# Side-chain swaps in a minibinder against a Sphingomonas TPM domain

The target is a TPM domain-containing protein from Sphingomonas, possibly just one domain of the full chain: MPNARPAPAGYDFPALTGRVVDSANLLSVSERRRLSNQLVDAEKKSKHQFVVVTVKSLGGHVIADYGVNLGRTWGIGRKCFNDGVLLIVAPNERKVRIEVGTGLEKALRDEEAGAIIRDDILPRFKEGKFADGIFAGSEAIIREITE

The starting design is a 71-residue minibinder: DSSGSTVRVRIYKNSNDWDDDNMVILEDSSGDFYEATIVYDEEDIPVAIEFDEDAPDEVLEAAEAWVEENQ

The predicted pose of the binder on its target:
Amino acid sequence: MPNARPAPAGYDFPALTGRVVDSANLLSVSERRRLSNQLVDAEKKSKHQFVVVTVKSLGGHVIADYGVNLGRTWGIGRKCFNDGVLLIVAPNERKVRIEVGTGLEKALRDEEAGAIIRDDILPRFKEGKFADGIFAGSEAIIREITE
Amino acid sequence: DSSGSTVRVRIYKNSNDWDDDNMVILEDSSGDFYEATIVYDEEDIPVAIEFDEDAPDEVLEAAEAWVEENQ
């Protein structure tokens, strides 16, 4: 990403290798490819960058702090618009976050992000169906940001 | 009063814990984040916000104000 910055001290972020960064290995190779294609298509339709990231550890950080700093470090969203979105999954801490850029908050409001997590993501994660939850959540996010 | 302190604290529902469907995140005026849980009664009315760890007074006051506003 052209807006990327060095990570702040005390953070160890995965490299931004694409639209799917599956460091926790929750997805198969074919699932990562299919999801990446969906995120590419969504960006073409909506103009909003959407990245899905899974991590082995939040490093003791609150997930909100991790997400804000990750988004800044990676430079997610169009310059001057801050209109990107991250789906962040930390299975070892059992936490998930939808990091919404300030330029996207009207299209994906906090209540809607919360509902996607509660209704689409967590029921599947609680059953150990991580790929299902990630795809269901991603599909719901795409619907909200494409309108 | 400083009603500004409650306005300067943000409350977010865009994060969750597998074991806590009612998790919220509060952001204080300095940009620090605190994890907490909304406690609901049987009619799904919020009655409290309970923090995992100690939080500054401005965050505690904002949490109380939010609960009062959402009853």

The site centers on a target strand running from R94 to E99. The binder lies alongside it, with its N14, N16 and W18 making backbone hydrogen bonds to the target's I98, V96 and R94. Target helices flank this strand, offering D110, I117, L122 and F125 in one region and A64, D65 and V68 in another.

Nothing here has been made or tested, and every structure and binding outcome is computed. Each variant is built on, and compared with, the best design so far, which we call the incumbent.

## I25V

The binder's I25 rests against the target's A64. Per the model, shortening it to valine probably leaves recognition of the target intact. V25 still reaches A64, so isoleucine's extra carbon seems dispensable. With no clear gain, the starting design remains the incumbent.

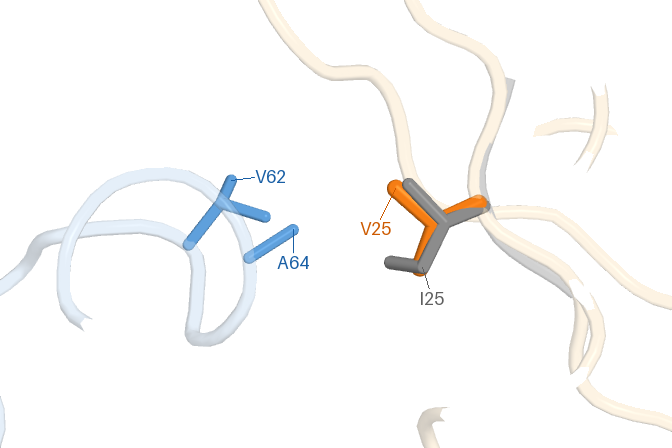
I25V beside the target's V62 and A64, with the old side chain in gray, the new one in orange and target residues in blue. Only one of the repeated predictions is pictured each time, with dashes for its possible hydrogen bonds; a bond that most other predictions lack is treated as absent in the text.

## I11A

I11, in the binder's first strand, only grazes the target's D110. The predicted outcome for I11A is a loss. Alanine grazes D110 too, so the contacts don't explain the result. Isoleucine generally suits a strand better than alanine and may help support the binder's own fold.

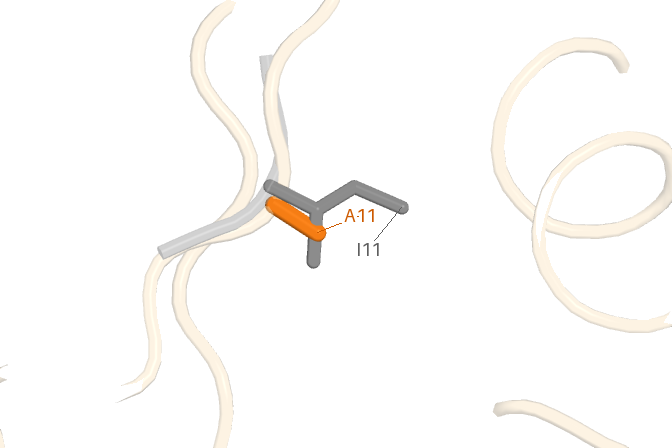
I11A, with no target residue near enough to be drawn.

## D19Y

The binder's loop residue D19 leans on the target's R94 and forms a salt bridge with it. In the model, D19Y looks like neither a better nor a worse binder than the incumbent. Tyrosine keeps the packing but gives up the charge pair, while a new salt bridge appears between binder R10 and target E105. Such changes may roughly cancel, and the swap is not kept.

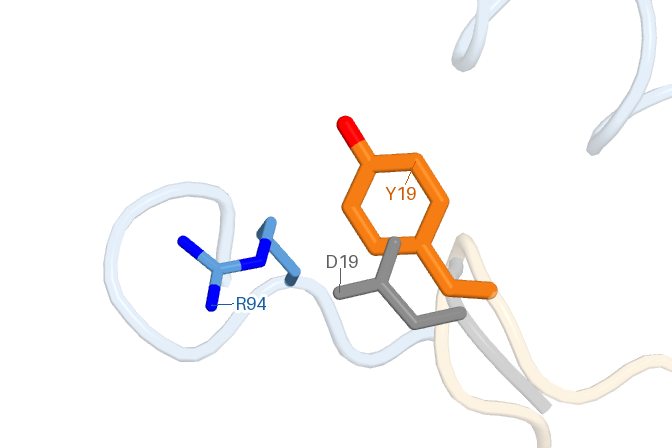
D19Y and the target's R94.

## S15W+N16F

The binder's S15 hydrogen-bonds to the target's R97, and N16 pairs its backbone with V96 while touching I117 and L122. Swapped into the incumbent, S15W+N16F is predicted to impair binding.

Both rings find extra surface: W15 adds the target's I63 and K95, and F16 adds G114 and R118. But the hydrogen bond from position 15 disappears, as does the salt bridge from binder D21 to target K126. The added bulk may fit poorly, though neither swap can be blamed individually.

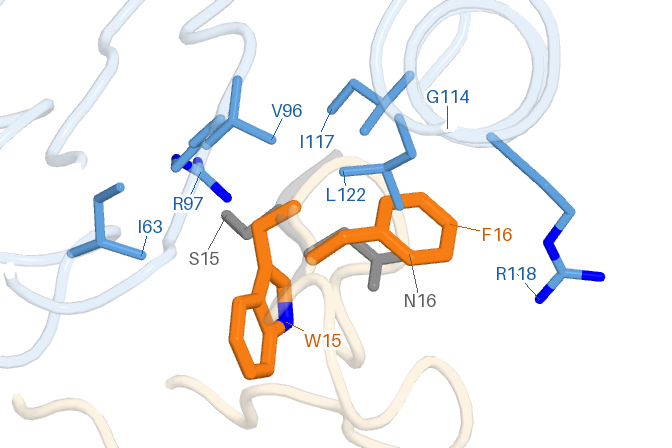
S15W+N16F among the target's I63, V96, R97, G114, I117, R118 and L122.

## N14D+E35Q

The binder's N14 hydrogen-bonds to the target's R97, I98 and D110. Its E35 touches V62 and forms a salt bridge with K95. The model suggests that N14D+E35Q leaves affinity far lower than before, and it finds no reliable placement for the binder.

Aspartate has asparagine's shape, but its side chain cannot donate a hydrogen bond and would bring negative charge near D110. Glutamine, meanwhile, removes the charge that paired with K95. Either could matter.

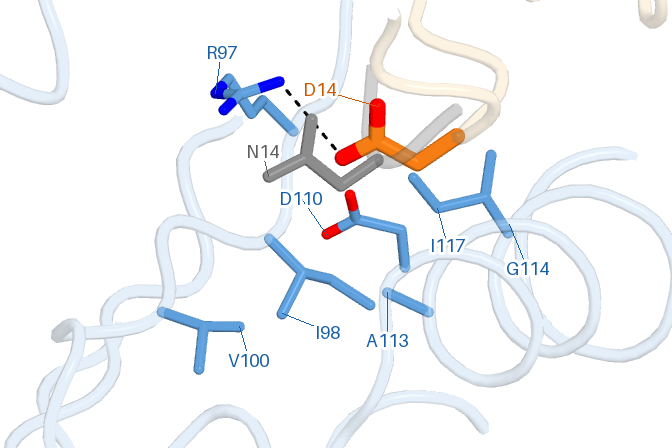
Position 14 in the N14D swap, with the target's R97, I98, D110, G114 and I117.

## N14F+D17E

This variant replaces the binder's hydrogen-bonding N14 along with D17, which forms a salt bridge with the target's K95. It seems from the prediction that N14F+D17E is strongly unfavorable to binding, and the pose becomes uncertain. Glutamate keeps its charge while phenylalanine loses the amide altogether, making position 14 the likelier cause, although this pair cannot establish that.

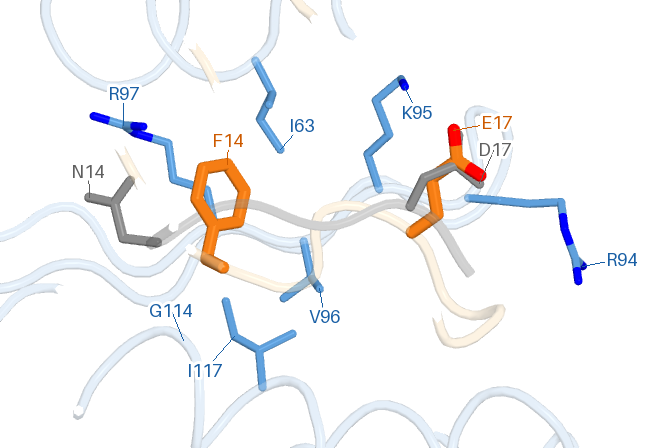
N14F+D17E laid onto the earlier design's pose, near the target's R94, K95, V96, R97, G114 and I117.

## N16T+F33E

The binder's N16 sits against the target's V96, I117 and L122, and F33 covers A64, D65 and V68. Per the model, N16T+F33E probably impairs recognition severely, with no trustworthy pose emerging. Glutamate would put an acid on a partly nonpolar patch, next to the acidic D65. That is a plausible cause, but threonine's share is unknown.

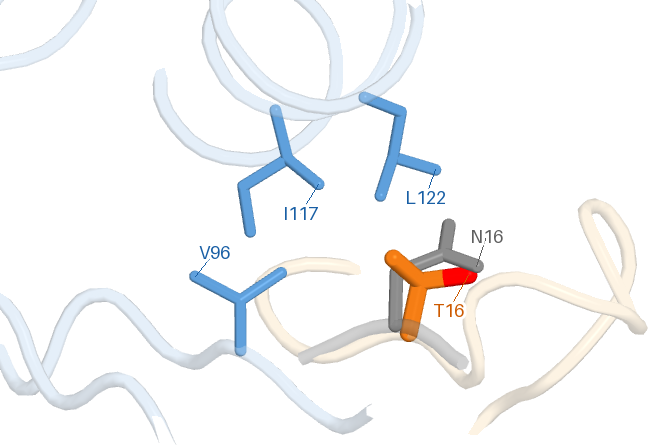
Position 16 in the N16T swap, with the target's V96, I117 and L122.

## N14E

Here the binder's N14, with its bonds to R97, I98 and D110, changes alone. The computed outcome for N14E is a large loss.

E14 touches the target's G114 and sits close to the like-charged D110. The original hydrogen bonds vanish, and the binder's neighboring K13 and S15 lose their hold on D110 and R97. Charge repulsion may contribute, but the loss of a well-fitted amide could be enough.

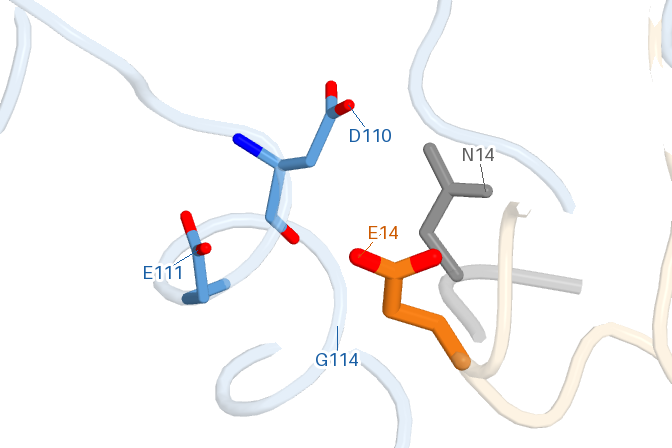
N14E near the target's D110, E111 and G114, with the old binder laid onto the new pose.

## N14L

Leucine offers roughly the size of the binder's N14 without the amide that bonds to the target's strand. N14L looks like a much worse binder than the incumbent in the prediction, which cannot settle on a pose. Since leucine is uncharged, repulsion cannot be the whole story at this position. All the replacements lack a side-chain hydrogen-bond donor, which suggests that asparagine's polar geometry is what counts.

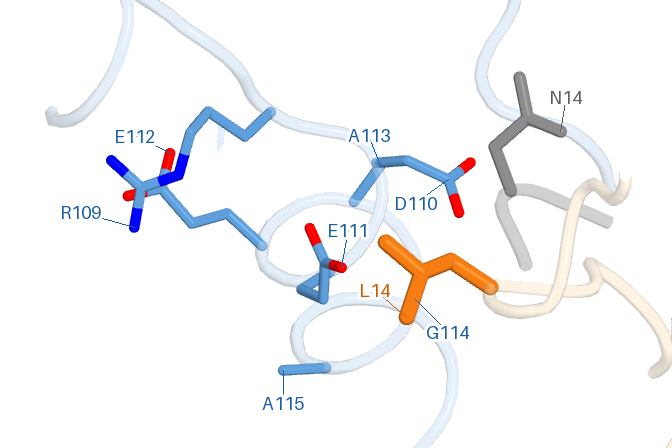
N14L laid onto the earlier design's pose, beside the target's R109 to A115.

## W18Y

The binder's W18 nestles among the target's P91, R94, K95, F125 and K126. Placed in the incumbent, W18Y is expected to weaken binding. Tyrosine keeps the backbone bond to R94 and picks up V96, L122 and F130, but loses P91 and K126. Tryptophan's broader ring probably spans this pocket better.

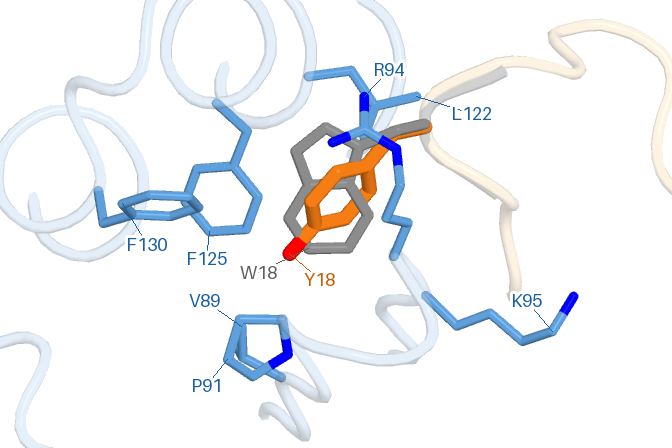
W18Y among the target's P91, R94, K95, L122, F125 and F130.

## Y12R

The binder's Y12 lies against the target's D110. The model suggests that Y12R leaves affinity lower than before. Arginine does form a salt bridge with D110, but it also approaches the positive R97, and binder N14 loses its bond to D110. With opposite charges this close together on the target, attraction to one may come with repulsion from the other.

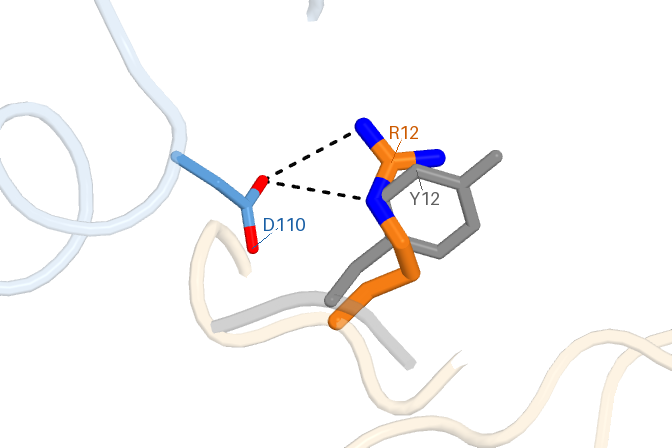
Y12R and the target's D110.

## Y12H+I25Y

These swaps alter the binder's contacts with the target's D110 and A64, respectively. Y12H+I25Y seems unfavorable to binding in the model. H12 only brushes R97 and D110, while Y25 spreads over V62, I63 and A64. Weaker packing at 12 or crowding at 25 could be responsible.

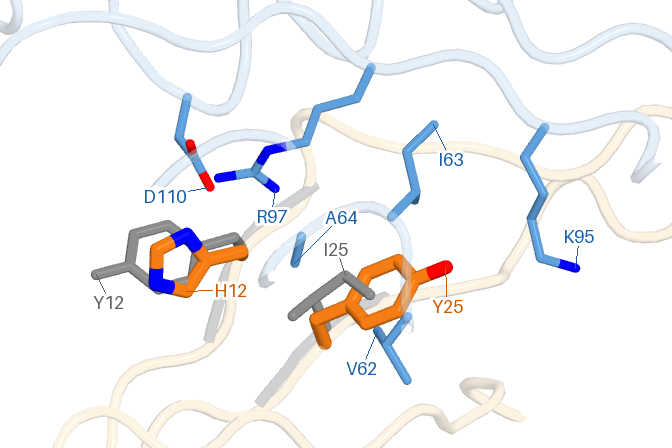
Y12H+I25Y with the target's V62, I63, A64, K95, R97 and D110.

## K13F

The binder's K13 engages the target's D110 through a backbone hydrogen bond. Per the model, K13F probably enhances recognition of the target. F13 makes the same bond and adds no contact, so the interface offers no obvious explanation. The ring may help settle the loop that carries N14. K13F becomes the incumbent and is carried into what follows.

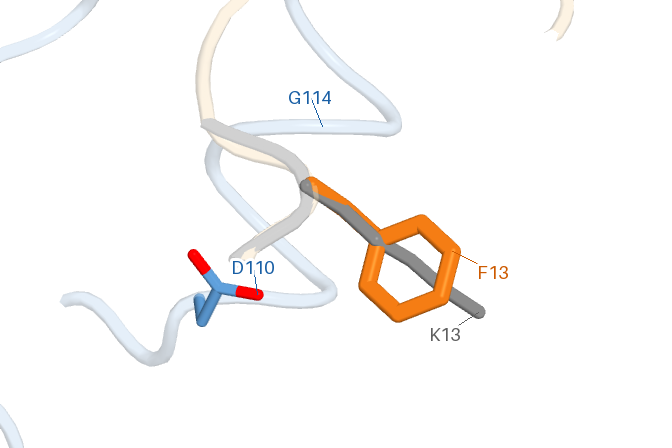
K13F near the target's D110 and G114.

## I25Y

The binder's I25, which touches the target's A64, now becomes tyrosine with Y12 left in place. Against the new incumbent, the predicted outcome is a large loss. Y25 again reaches V62, I63 and A64, so touching more residues is no guarantee of a better fit. Given that valine is tolerated, the position probably favors a compact, branched side chain.

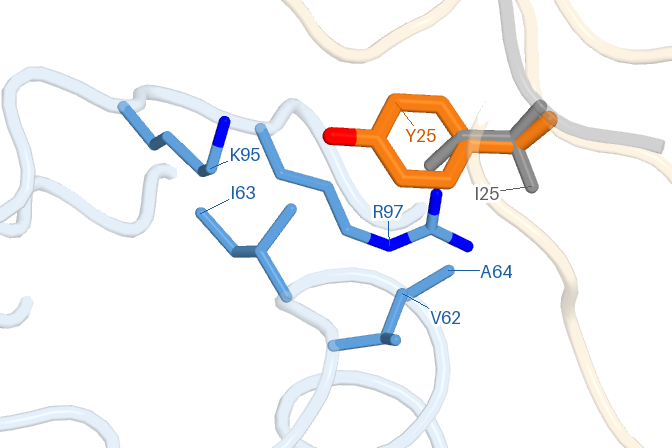
I25Y with the target's V62, I63, A64, K95 and R97.

## F13W

The binder's F13 holds the backbone bond to the target's D110. As modelled, F13W looks like a worse binder than the incumbent. Tryptophan retains the bond and also presses against D110. The contacts show no clear penalty, but the larger ring may sit less comfortably in this loop, and phenylalanine stays.

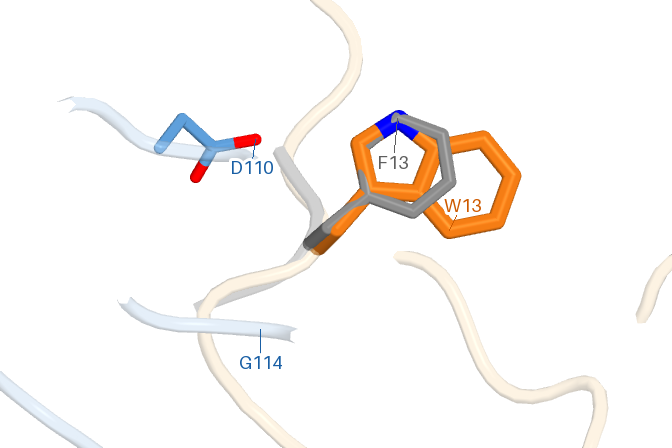
F13W near the target's D110 and G114.

## N16Y

The binder's N16 pairs with the target's V96 and touches I117 and L122. Swapped into the incumbent, N16Y is predicted to impair binding.

Y16 adds contact with G114 and R118 and hydrogen-bonds to the latter. Elsewhere, however, binder Y12 and N14 lose interactions with D110, and D19 no longer packs against R94. Y12 also lost its contact in the variant containing F16, suggesting that a ring here nudges the binder out of position.

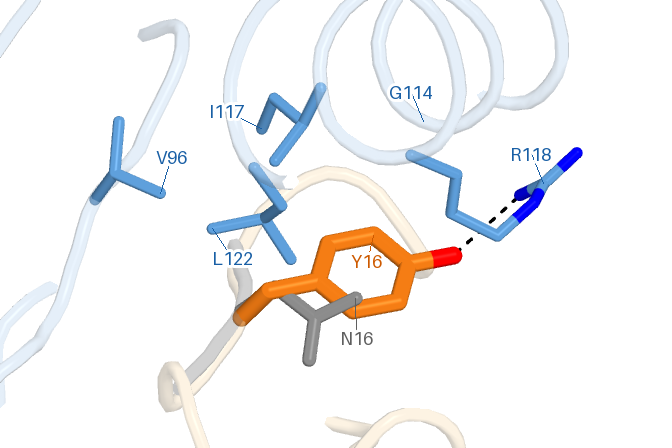
N16Y among the target's V96, G114, I117, R118 and L122.

## N16V+M23F

This variant changes the binder's N16, beside the target's I117 and L122, and M23, which scarcely reaches I63. The model suggests that N16V+M23F leaves affinity higher than before.

V16 preserves the backbone pairing with V96 and lies against I117, L122 and R118. F23 rests on K95 and has a backbone hydrogen bond to R118. Binder F13 gains contact with E111, while D21 loses its salt bridge with K126. Valine suits both a strand and nonpolar neighbors, and phenylalanine can cover lysine's hydrocarbon stem. Neither swap is tried alone, so the credit goes to the pair, and both are kept.

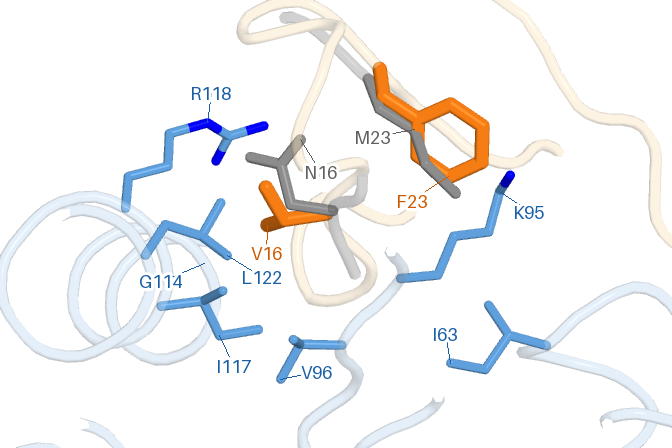
N16V+M23F with the target's I63, K95, V96, G114, I117, R118 and L122.

## The resulting design

The best design overall is K13F+N16V+M23F, which has a confidently modelled interface and is predicted to bind far better than the start: DSSGSTVRVRIYFNSVDWDDDNFVILEDSSGDFYEATIVYDEEDIPVAIEFDEDAPDEVLEAAEAWVEENQ

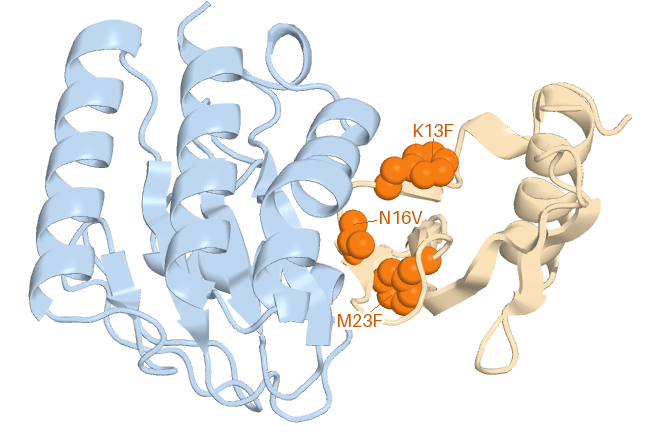
The final complex, with the target in pale blue, the binder in pale orange and the side chains that differ from the start as orange spheres.

## What this target wants

The predictions favor a binder that pairs its backbone with the target's R94, V96 and I98. Binder position 14 is the most clearly demanding: it wants asparagine, and acidic or hydrophobic replacements fare very badly. Position 18 prefers tryptophan to tyrosine in the pocket around the target's P91 and F125. Binder S15 and D17 supply polar partners for R97 and K95, and F33 covers the A64 to V68 patch, though these three are changed only in pairs.

Around that core, the model favors phenylalanine at binder position 13, valine at 16 together with phenylalanine at 23, and isoleucine or valine at 25. I11 and Y12 are best retained, while 19 accepts tyrosine as well as aspartate. Avoid large rings at 16 and 25, tryptophan at 13, and charges that land near a like charge on the target's D110 or R97. Throughout, a side chain's fit appears to matter more than how many residues it touches.